The target was a PAS fold from Bacillota.

Target sequence: MAYREGLELRARKQLGFAFRDISEHLPGAFIIYRADKEDDELFYANQEFLHMAGYKDMDELFRLTKKSFSNLIREDEKKKIEASIWKQIDNGNGNDYIHFHLRRADGSYLSVLDHGRIVENQQYGKVFYVLFMDWEDIKSHYSEKFSG

Starting minibinder sequence: MDEEEFLKIFKYYFKRLEKKFKKLADDGDGDDEKLAEQYAYYLFYLSHEFYFFLLVGDGKDEKKYDKMMKKMLKKLDDILDDL

This is the structural model for those sequences.
């Protein structure tokens, strides 16, 4: 089945286009979750995120996290990271940037950079669109570009 | 604007970011981790501005689309000039 229309498919094609010619280390892992302080329901994760985080598919992601973005954050970081997200959003920019340890499907942790933006999505309402990058990958990219 | 033109503009701003961080890395002895975090921040910022522009700019209103692009590019110019 070809997904030729829809915001999600268009976003994936355009994001892939924007990154393909300039860096293998640019973010392509993507999720959508509800932009609400009390209900952070996960709605979507692309294949690149599922691969990076070690989830077999969205069904497994949703089951293991109980469809909550908070459950992707290492337990000892949850309060700090959630407060940081909403402090940045409340300062009027509609964007947030955080660095945290993402819980993988197997219970191990991955250090990630996460950039979220509030978007009004036709299907899900007010949500965060979130791009991720593996912190070790960005450090390697930086070193390769600027230390060599 | 077509894909080729968009990519040229994107590559131009990405190259400017690289040039700024090459200079910062050359000048900024001993704190590569902090500079890498700054680089990641601006890399995400540029990527997201271009990404969201594509999502919201559907091309039906040429004047509105041109105005949005110019506003975005001026914002990126200001950020990179201050960097």
């Amino acid at each position: 089945m070809a997904y030729r229309e829809g915001l999600e498919l268009r976003a994936r094609k355009q994001l892939g286009f924007a990154f393909r010619d300039i860096s293998e280390h640019l973010p392509g892992a993507f999720i959508i979750y509800r932009a609400d302080k009390e209900d952070d329901e996960l709605f979507y994760a692309n294949q690149e995120f599922l691969h990076m985080a070690g989830y077999k598919d969205m069904d497994e992601l949703f089951r293991l996290t109980k469809k909550s973005f908070s459950n992707l954050i290492r337990e000892d970081e949850k309060k700090k990271i959630e407060a940081s997200i909403w402090k940045q959003i409340d300062n009027g920019n509609g964007n947030d940037y955080i660095h945290f340890h993402l819980r993988r499907a197997d219970g191990s942790y991955l250090s990630v950079l996460d950039h979220g933006r509030i978007v009004e999505n036709q299907q899900y309402g007010k949500v965060f669109y979130v791009l991720f990058m593996d912190w070790e990958d960005i450090k390697s990219h930086y070193s390769e570009k600027f230390s060599g | 604007m077509d894909e080729e033109e968009f990519l040229k503009i994107f590559k131009y701003y990405f190259k400017r970011l690289e040039k700024k961080f090459k200079k910062l890395a050359d000048d900024g002895d001993g704190d590569d981790e902090k500079l890498a975090e700054q680089y990641a921040y601006y890399l995400f910022y540029l990527s997201h501005e271009f990404y969201f522009f594509l999502l919201v700019g559907d091309g039906k209103d040429e004047k509105k689309y041109d105005k949005m692009m110019k506003k975005m590019l001026k914002k990126l110019d200001d950020i990179l000039d201050d960097l």

All structures and binding outcomes described here were computed by structure prediction, and none was measured experimentally.

The first design combined E3D in binder helix 1 with E33I and E49Y in helix 2. E3 had grazed target F17, E33 had rested against target W135, and E49 had formed a salt bridge with target R117. Predicted binding was reduced, and the starting sequence was retained. The variant could not be placed reliably on the target, so loss of the salt bridge was only one possible cause.

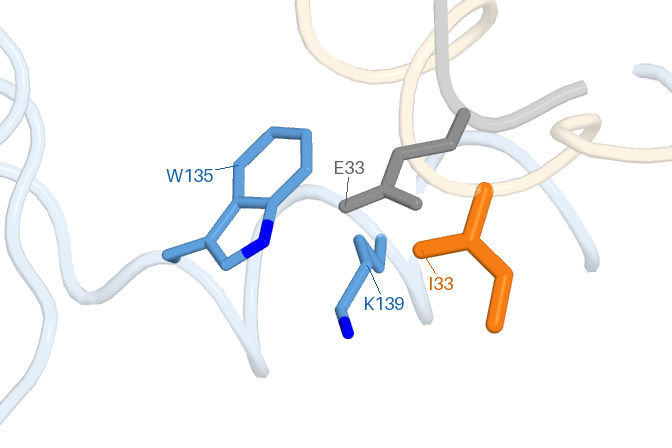
E33I near target W135 and K139, with the variant overlaid on the earlier pose, the old side chain gray, the new one orange and target residues blue. Each close-up shows one of several predicted models, with close polar atoms joined by dashes; a bond that most other predictions lack is treated as absent in the text.

Design 2 introduced F10L, Y51F and V56E. In helix 1, F10 had contacted target A18, F19 and I22; in helix 2, Y51 had contacted target A11 and L15, while V56 had no consistent partner. Predicted binding improved, and all three substitutions were carried forward. L10 kept target I22, F51 met target F30, and binder D58 paired with target R10, although binder K11 lost its salt bridge to target D21. The new aromatic contact may have helped, but no substitution was tested alone.

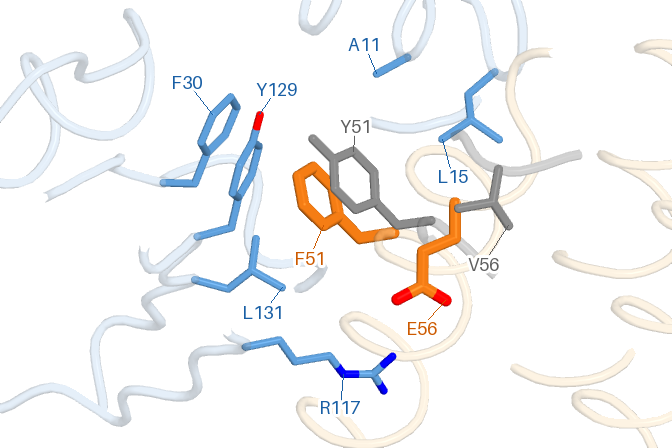
Y51F and V56E with target A11, L15, F30 and Y129.

Design 3 enlarged three helix 2 residues through Y39W, Y41W and L46Y. Y39 had lain against target Y142 and F146, and Y41 against target Y97; L46 had made no lasting contact. The combination reduced predicted binding and was dropped. No dependable pose emerged, perhaps because the added bulk did not fit.

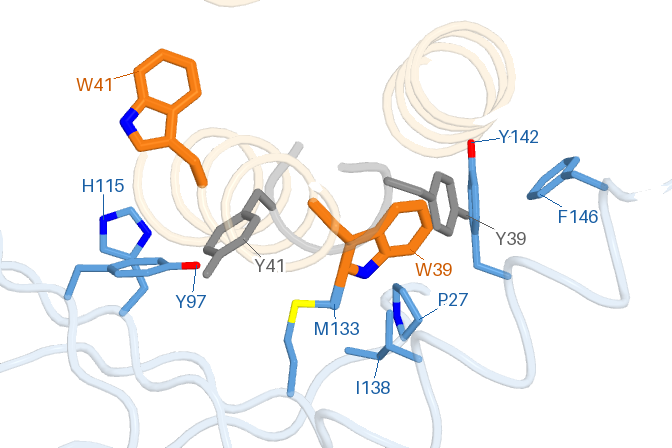
Y39W and Y41W with target Y97, Y142 and F146.

Design 4 carried E3K, F44V and S47N. E3 had lacked a stable partner, S47 had touched target L26 and P27, and F44 had covered target P27 and a stretch of sheet including Y97, L113, H115, L131 and M133. Predicted binding was essentially unchanged, so the best design so far stood. K3 reached target F17, V44 kept target H115 and M133, and N47 kept target P27. The broad coverage of F44 appeared dispensable.

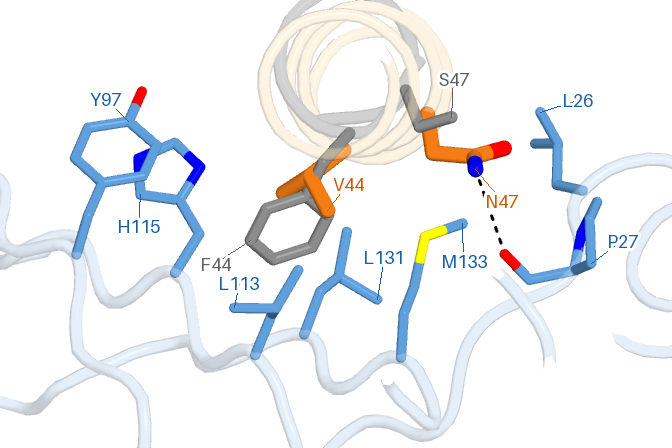
F44V and S47N with target L26, P27, H115 and M133.

Design 5 made F44V alone, shrinking the helix 2 residue that had spread across the target sheet. This improved predicted binding and was adopted. V44 again contacted just target H115 and M133. The contacts did not explain the gain, though a compact side chain may have let the helix sit more comfortably. By comparison, E3K, S47N or both had apparently cancelled this benefit in design 4.

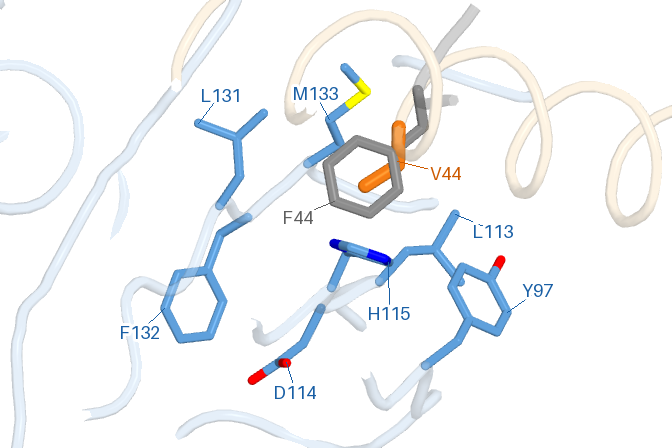
F44V with target Y97, L113, H115 and M133.

In design 6, L7D replaced a helix 1 leucine that had touched target I22. Predicted binding stayed about the same, and leucine was retained. D7 found no regular partner, while the binder shifted to bring V44 against target L113 and Y45 against target Y97. These contacts may have offset the lost packing along helix 1.

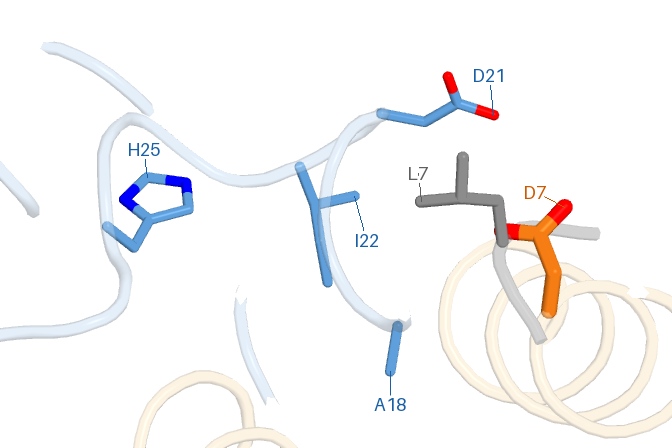
L7D with target A18, D21, I22 and H25.

Design 7 combined F21S, E33A and A36S, all facing the target's C-terminal helix. F21 had contacted target F146, A36 had contacted target Y142, and E33 had brushed target W135. Predicted binding was greatly reduced, and the set was discarded. The pose was uncertain. Serine plausibly suited these aromatic partners poorly, but removal of E33 could also have been responsible.

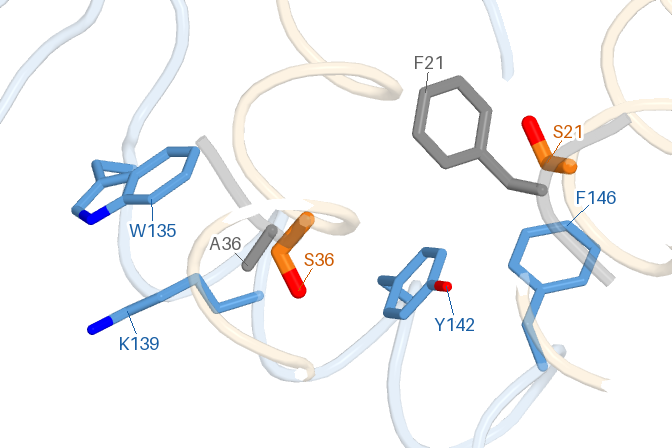
A36S and F21S with target W135, Y142 and F146.

Design 8 contained only E33V, at the helix 2 position in marginal contact with target W135. It sharply reduced predicted binding, so glutamate stayed. As with isoleucine and alanine here, no reliable pose was obtained. So slight a contact could not account for the effect; the glutamate's charge or helix-forming tendency may have mattered.

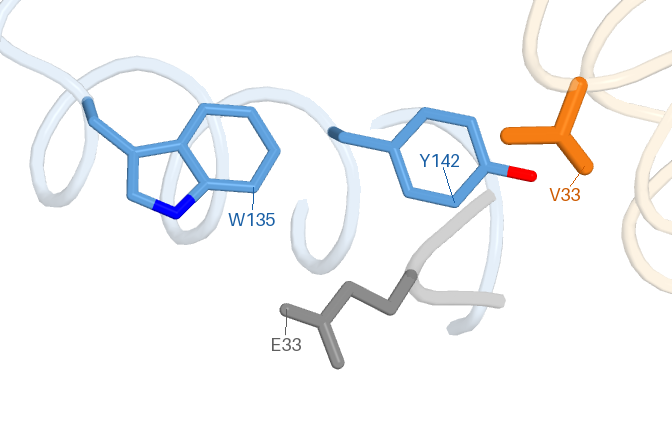
E33V, overlaid on the earlier pose, with target W135 and Y142.

Design 9 placed G59E in the loop after helix 2, where glycine had only skimmed target Q14. Predicted binding improved, making this the best design so far. E59 had no persistent target contact, but the pose shifted: binder L7 and L10 reached target A18, and binder K11 regained its salt bridge with target D21. The benefit was probably indirect, perhaps through a less flexible loop.

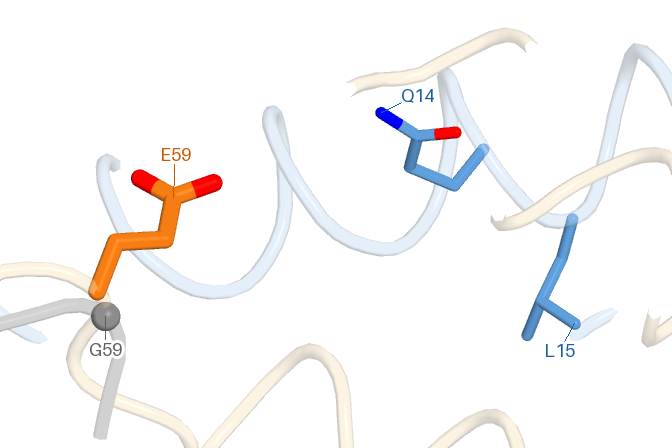
G59E with target Q14 and L15.

In design 10, F52E replaced a helix 2 ring that had rested on target R117, V119 and Y129. A large reduction in predicted binding followed, and F52 was kept. E52 formed a salt bridge with target R117 but gave up the ring's packing. A charge pair was apparently a poor exchange for covering this largely hydrophobic patch of sheet.

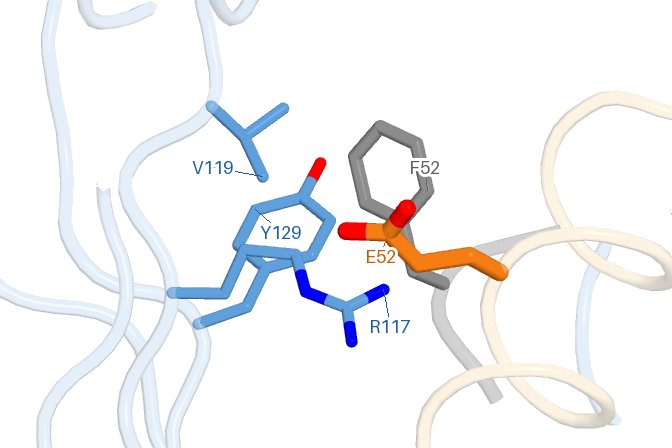
F52E with target R117, V119 and Y129.

Design 11 paired H48S with E49D in helix 2. H48 had hydrogen bonded to the backbone and side chain of target H115 and contacted target G116, Y129, V130 and L131; E49 had paired with target R117. Predicted binding was strongly reduced, and neither substitution was kept. S48 retained only target H115, with a side-chain hydrogen bond, while D49 preserved the salt bridge. A small polar residue may have suited this partly hydrophobic site poorly, or the shorter acid may have strained the charge pair.

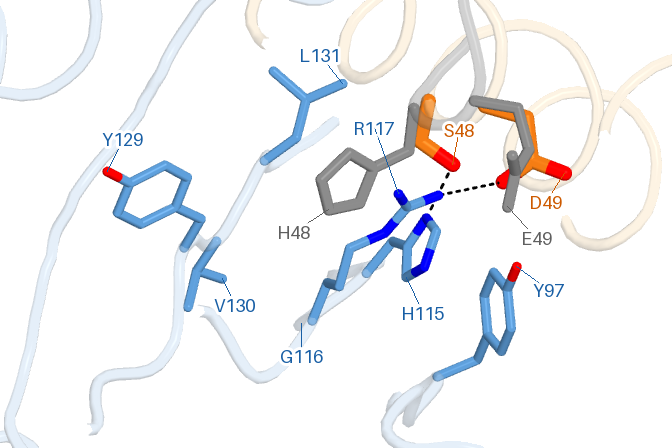
H48S and E49D with target H115, R117, Y129 and L131.

Design 12 made E56L near the end of helix 2, where glutamate had leaned on target Y129 and hydrogen bonded to it. Predicted binding was reduced, leaving E56 in place. L56 contacted target V119 instead, and binder H48 lost its hydrogen bond to the target H115 backbone. The new hydrophobic contact seemingly did not repay the lost polar ones.

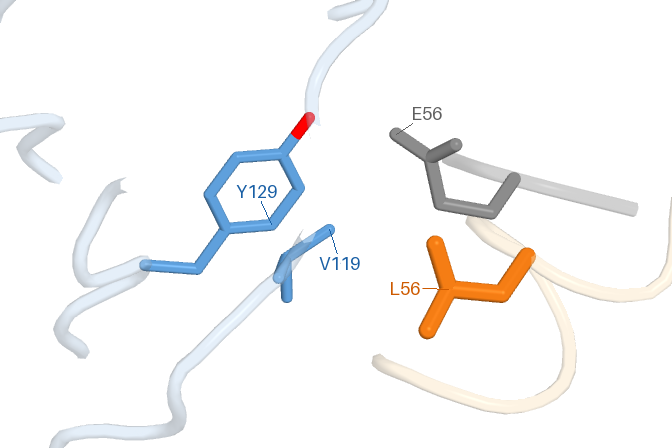
E56L with target V119 and Y129.

Design 13 combined H48A and L54V. H48 had held its hydrogen bonds to target H115, while L54 had contacted target A11 and Q14 and made a backbone hydrogen bond to target R10. The pair improved predicted binding and was carried forward. In a shifted pose, A48 sat against target H115 and L131, and V54 grazed target A18. Binder Y39 and L43 gained target I138, and binder V44 gained target Y97. Smaller nonpolar residues may have let helix 2 settle better, although neither could be credited separately.

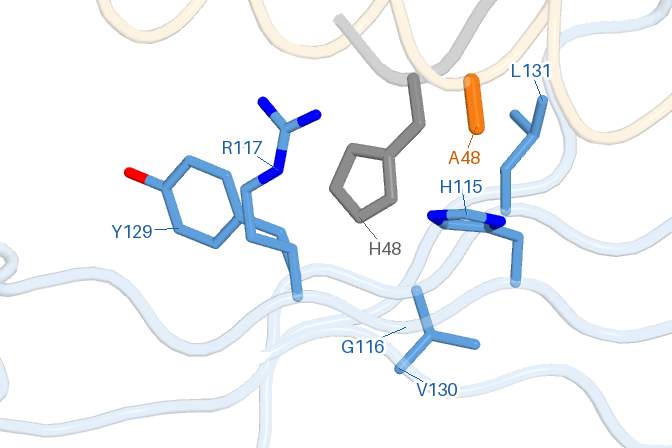
H48A with target H115, Y129 and L131.

Design 14 introduced L10I at a helix 1 contact with target I22. There was no clear change in predicted binding, and L10 remained. The pose moved, I10 touched target F19 as well as I22, and binder F51 lost target G28. The two similarly hydrophobic side chains appeared interchangeable here.

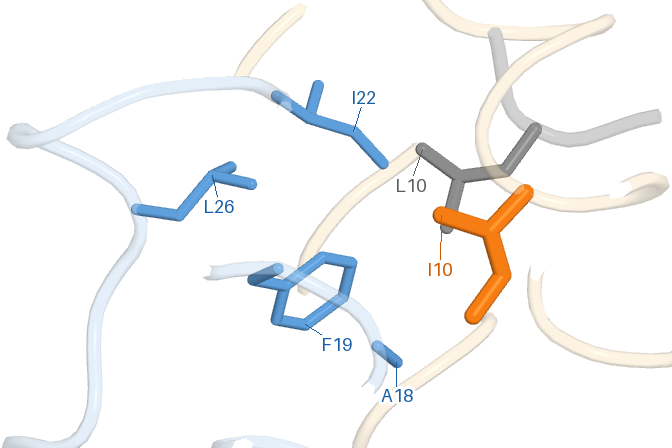
L10I with target F19, I22 and L26.

Design 15 comprised E37W, V44F and F52Y. E37 had contacted target W135, V44 target Y97, L113, H115 and M133, and F52 a target patch including F30, R117 and Y129. Predicted binding was much reduced, and the best design so far was unaltered. No trustworthy pose was available. Crowding along helix 2 would agree with the earlier preference for valine at position 44, but all three substitutions added bulk.

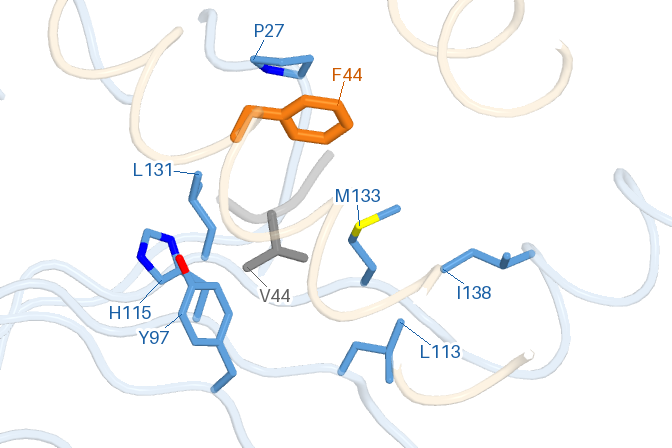
V44F with target Y97, L113, H115 and M133.

Design 16 joined F14Q and E37D with F52Y. F14 had touched target L26, E37 target W135, and F52 the sheet around target Y129. Together they reduced predicted binding and were not retained. In a shifted pose, Q14 hydrogen bonded to the target H25 backbone, D37 formed a salt bridge with target K139, and Y52 hydrogen bonded to target H115 and Y129. These bonds may not have covered the cost of removing polar groups from water. Binder E3 also approached the like-charged target D21.

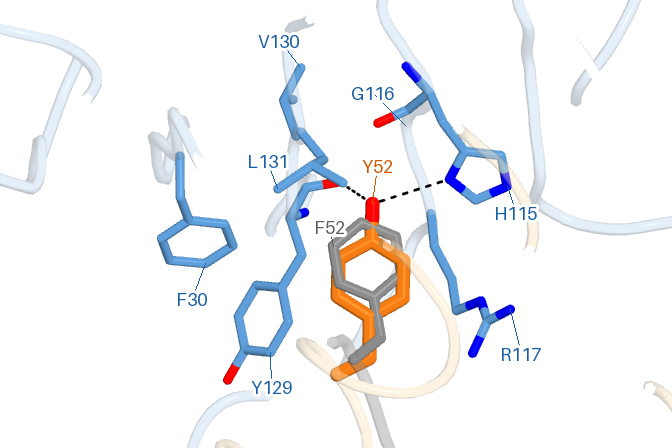
F52Y with target F30, H115, R117 and Y129.

Design 17 isolated S47N in helix 2, where serine had lightly touched target L26, L131 and M133. Predicted binding was reduced, so serine stayed. N47 made fuller contact with target L131 and M133, while binder Y39 lost target I138. A larger polar group probably suited this hydrophobic surface poorly, consistent with design 4.

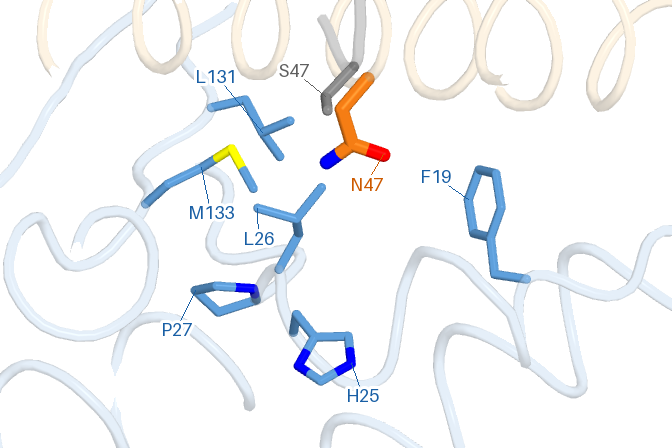
S47N with target L26, L131 and M133.

Design 18 combined L10Y, E18D and D32E. L10 had contacted target I22, E18 had formed a salt bridge with target K145 and touched target F146, and D32 had brushed target Y142 and S147. Predicted binding improved, and all three were adopted. Y10 only grazed target H25 and P27, D18 preserved the existing contacts, and E32 lay against target Y142 and hydrogen bonded to target S147. The longer reach of E32 was a plausible but unisolated contributor.

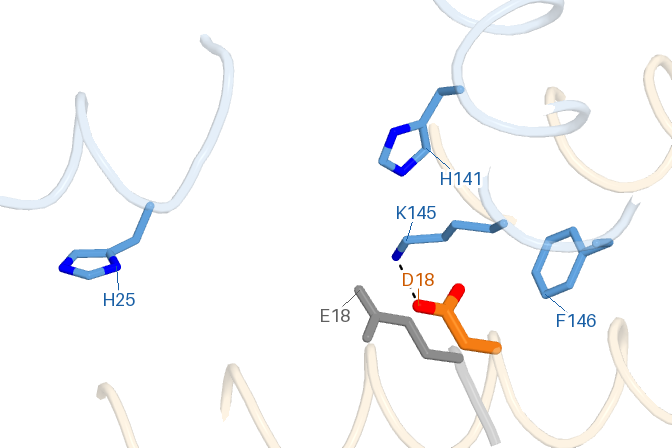
E18D with target H141, K145 and F146.

Design 19 paired E3K with F51H. E3 had sat near the like-charged target D21, and F51 had contacted target G28, F30 and L131. The result was reduced predicted binding, and both were dropped. The pose shifted, with K3 scarcely reaching target D21 and H25. H51 contacted target L26 and L131 and hydrogen bonded to the target P27 backbone, but left target F30. Losing that aromatic packing may have outweighed any relief of charge repulsion.

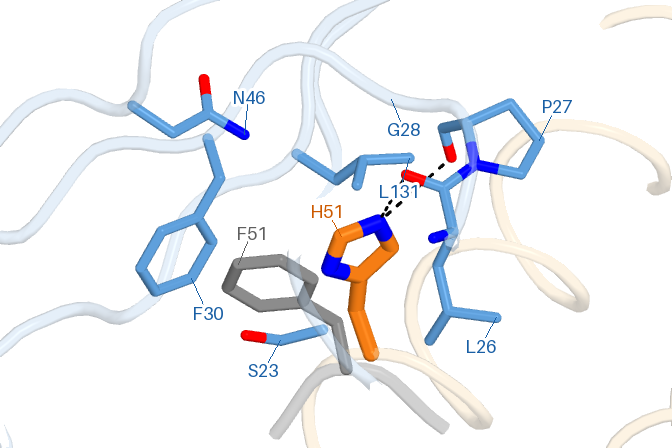
F51H with target L26, P27, F30 and L131.

Design 18 was the best overall, with a confidently modelled interface and greatly improved predicted binding relative to the start. It carried F10Y, E18D, D32E, F44V, H48A, Y51F, L54V, V56E and G59E.

Final sequence: MDEEEFLKIYKYYFKRLDKKFKKLADDGDGDEEKLAEQYAYYLVYLSAEFFFFVLEGDEKDEKKYDKMMKKMLKKLDDILDDL

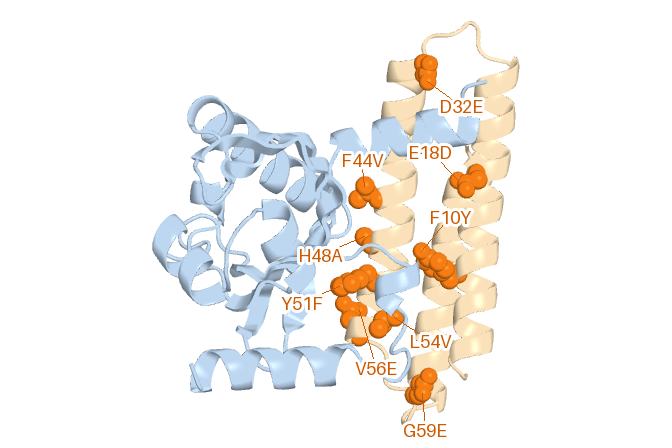
The final complex, with the target pale blue, the binder pale orange and side chains that differ from the start shown as orange spheres.

The predictions favored a binder that laid helix 2 across the target sheet with small residues at its center: nonpolar V44 and A48 facing target H115, L131 and M133, with serine at 47. Larger side chains flanked them, with Y41 on target Y97 and phenylalanines at 51 and 52 covering the patch around target F30, Y129 and L131. Binder F21, A36 and Y39 supplied hydrophobic packing against target Y142 and F146. The favored designs also held acidic residues at 18 and 49, opposite target K145 and R117, and glutamates at 32, 33, 56 and 59, of which the last three mattered in single substitutions despite lacking steady contacts in the final complex.

The predictions disfavored phenylalanine at binder position 44, asparagine at 47, glutamate at 52 and hydrophobic replacements for E33 or E56. Combined substitutions also argued, less directly, against extra bulk along helix 2 and more polar rings at 51 and 52. Added hydrogen bonds or salt bridges were a poor guide to predicted binding when they came at the expense of hydrophobic fit.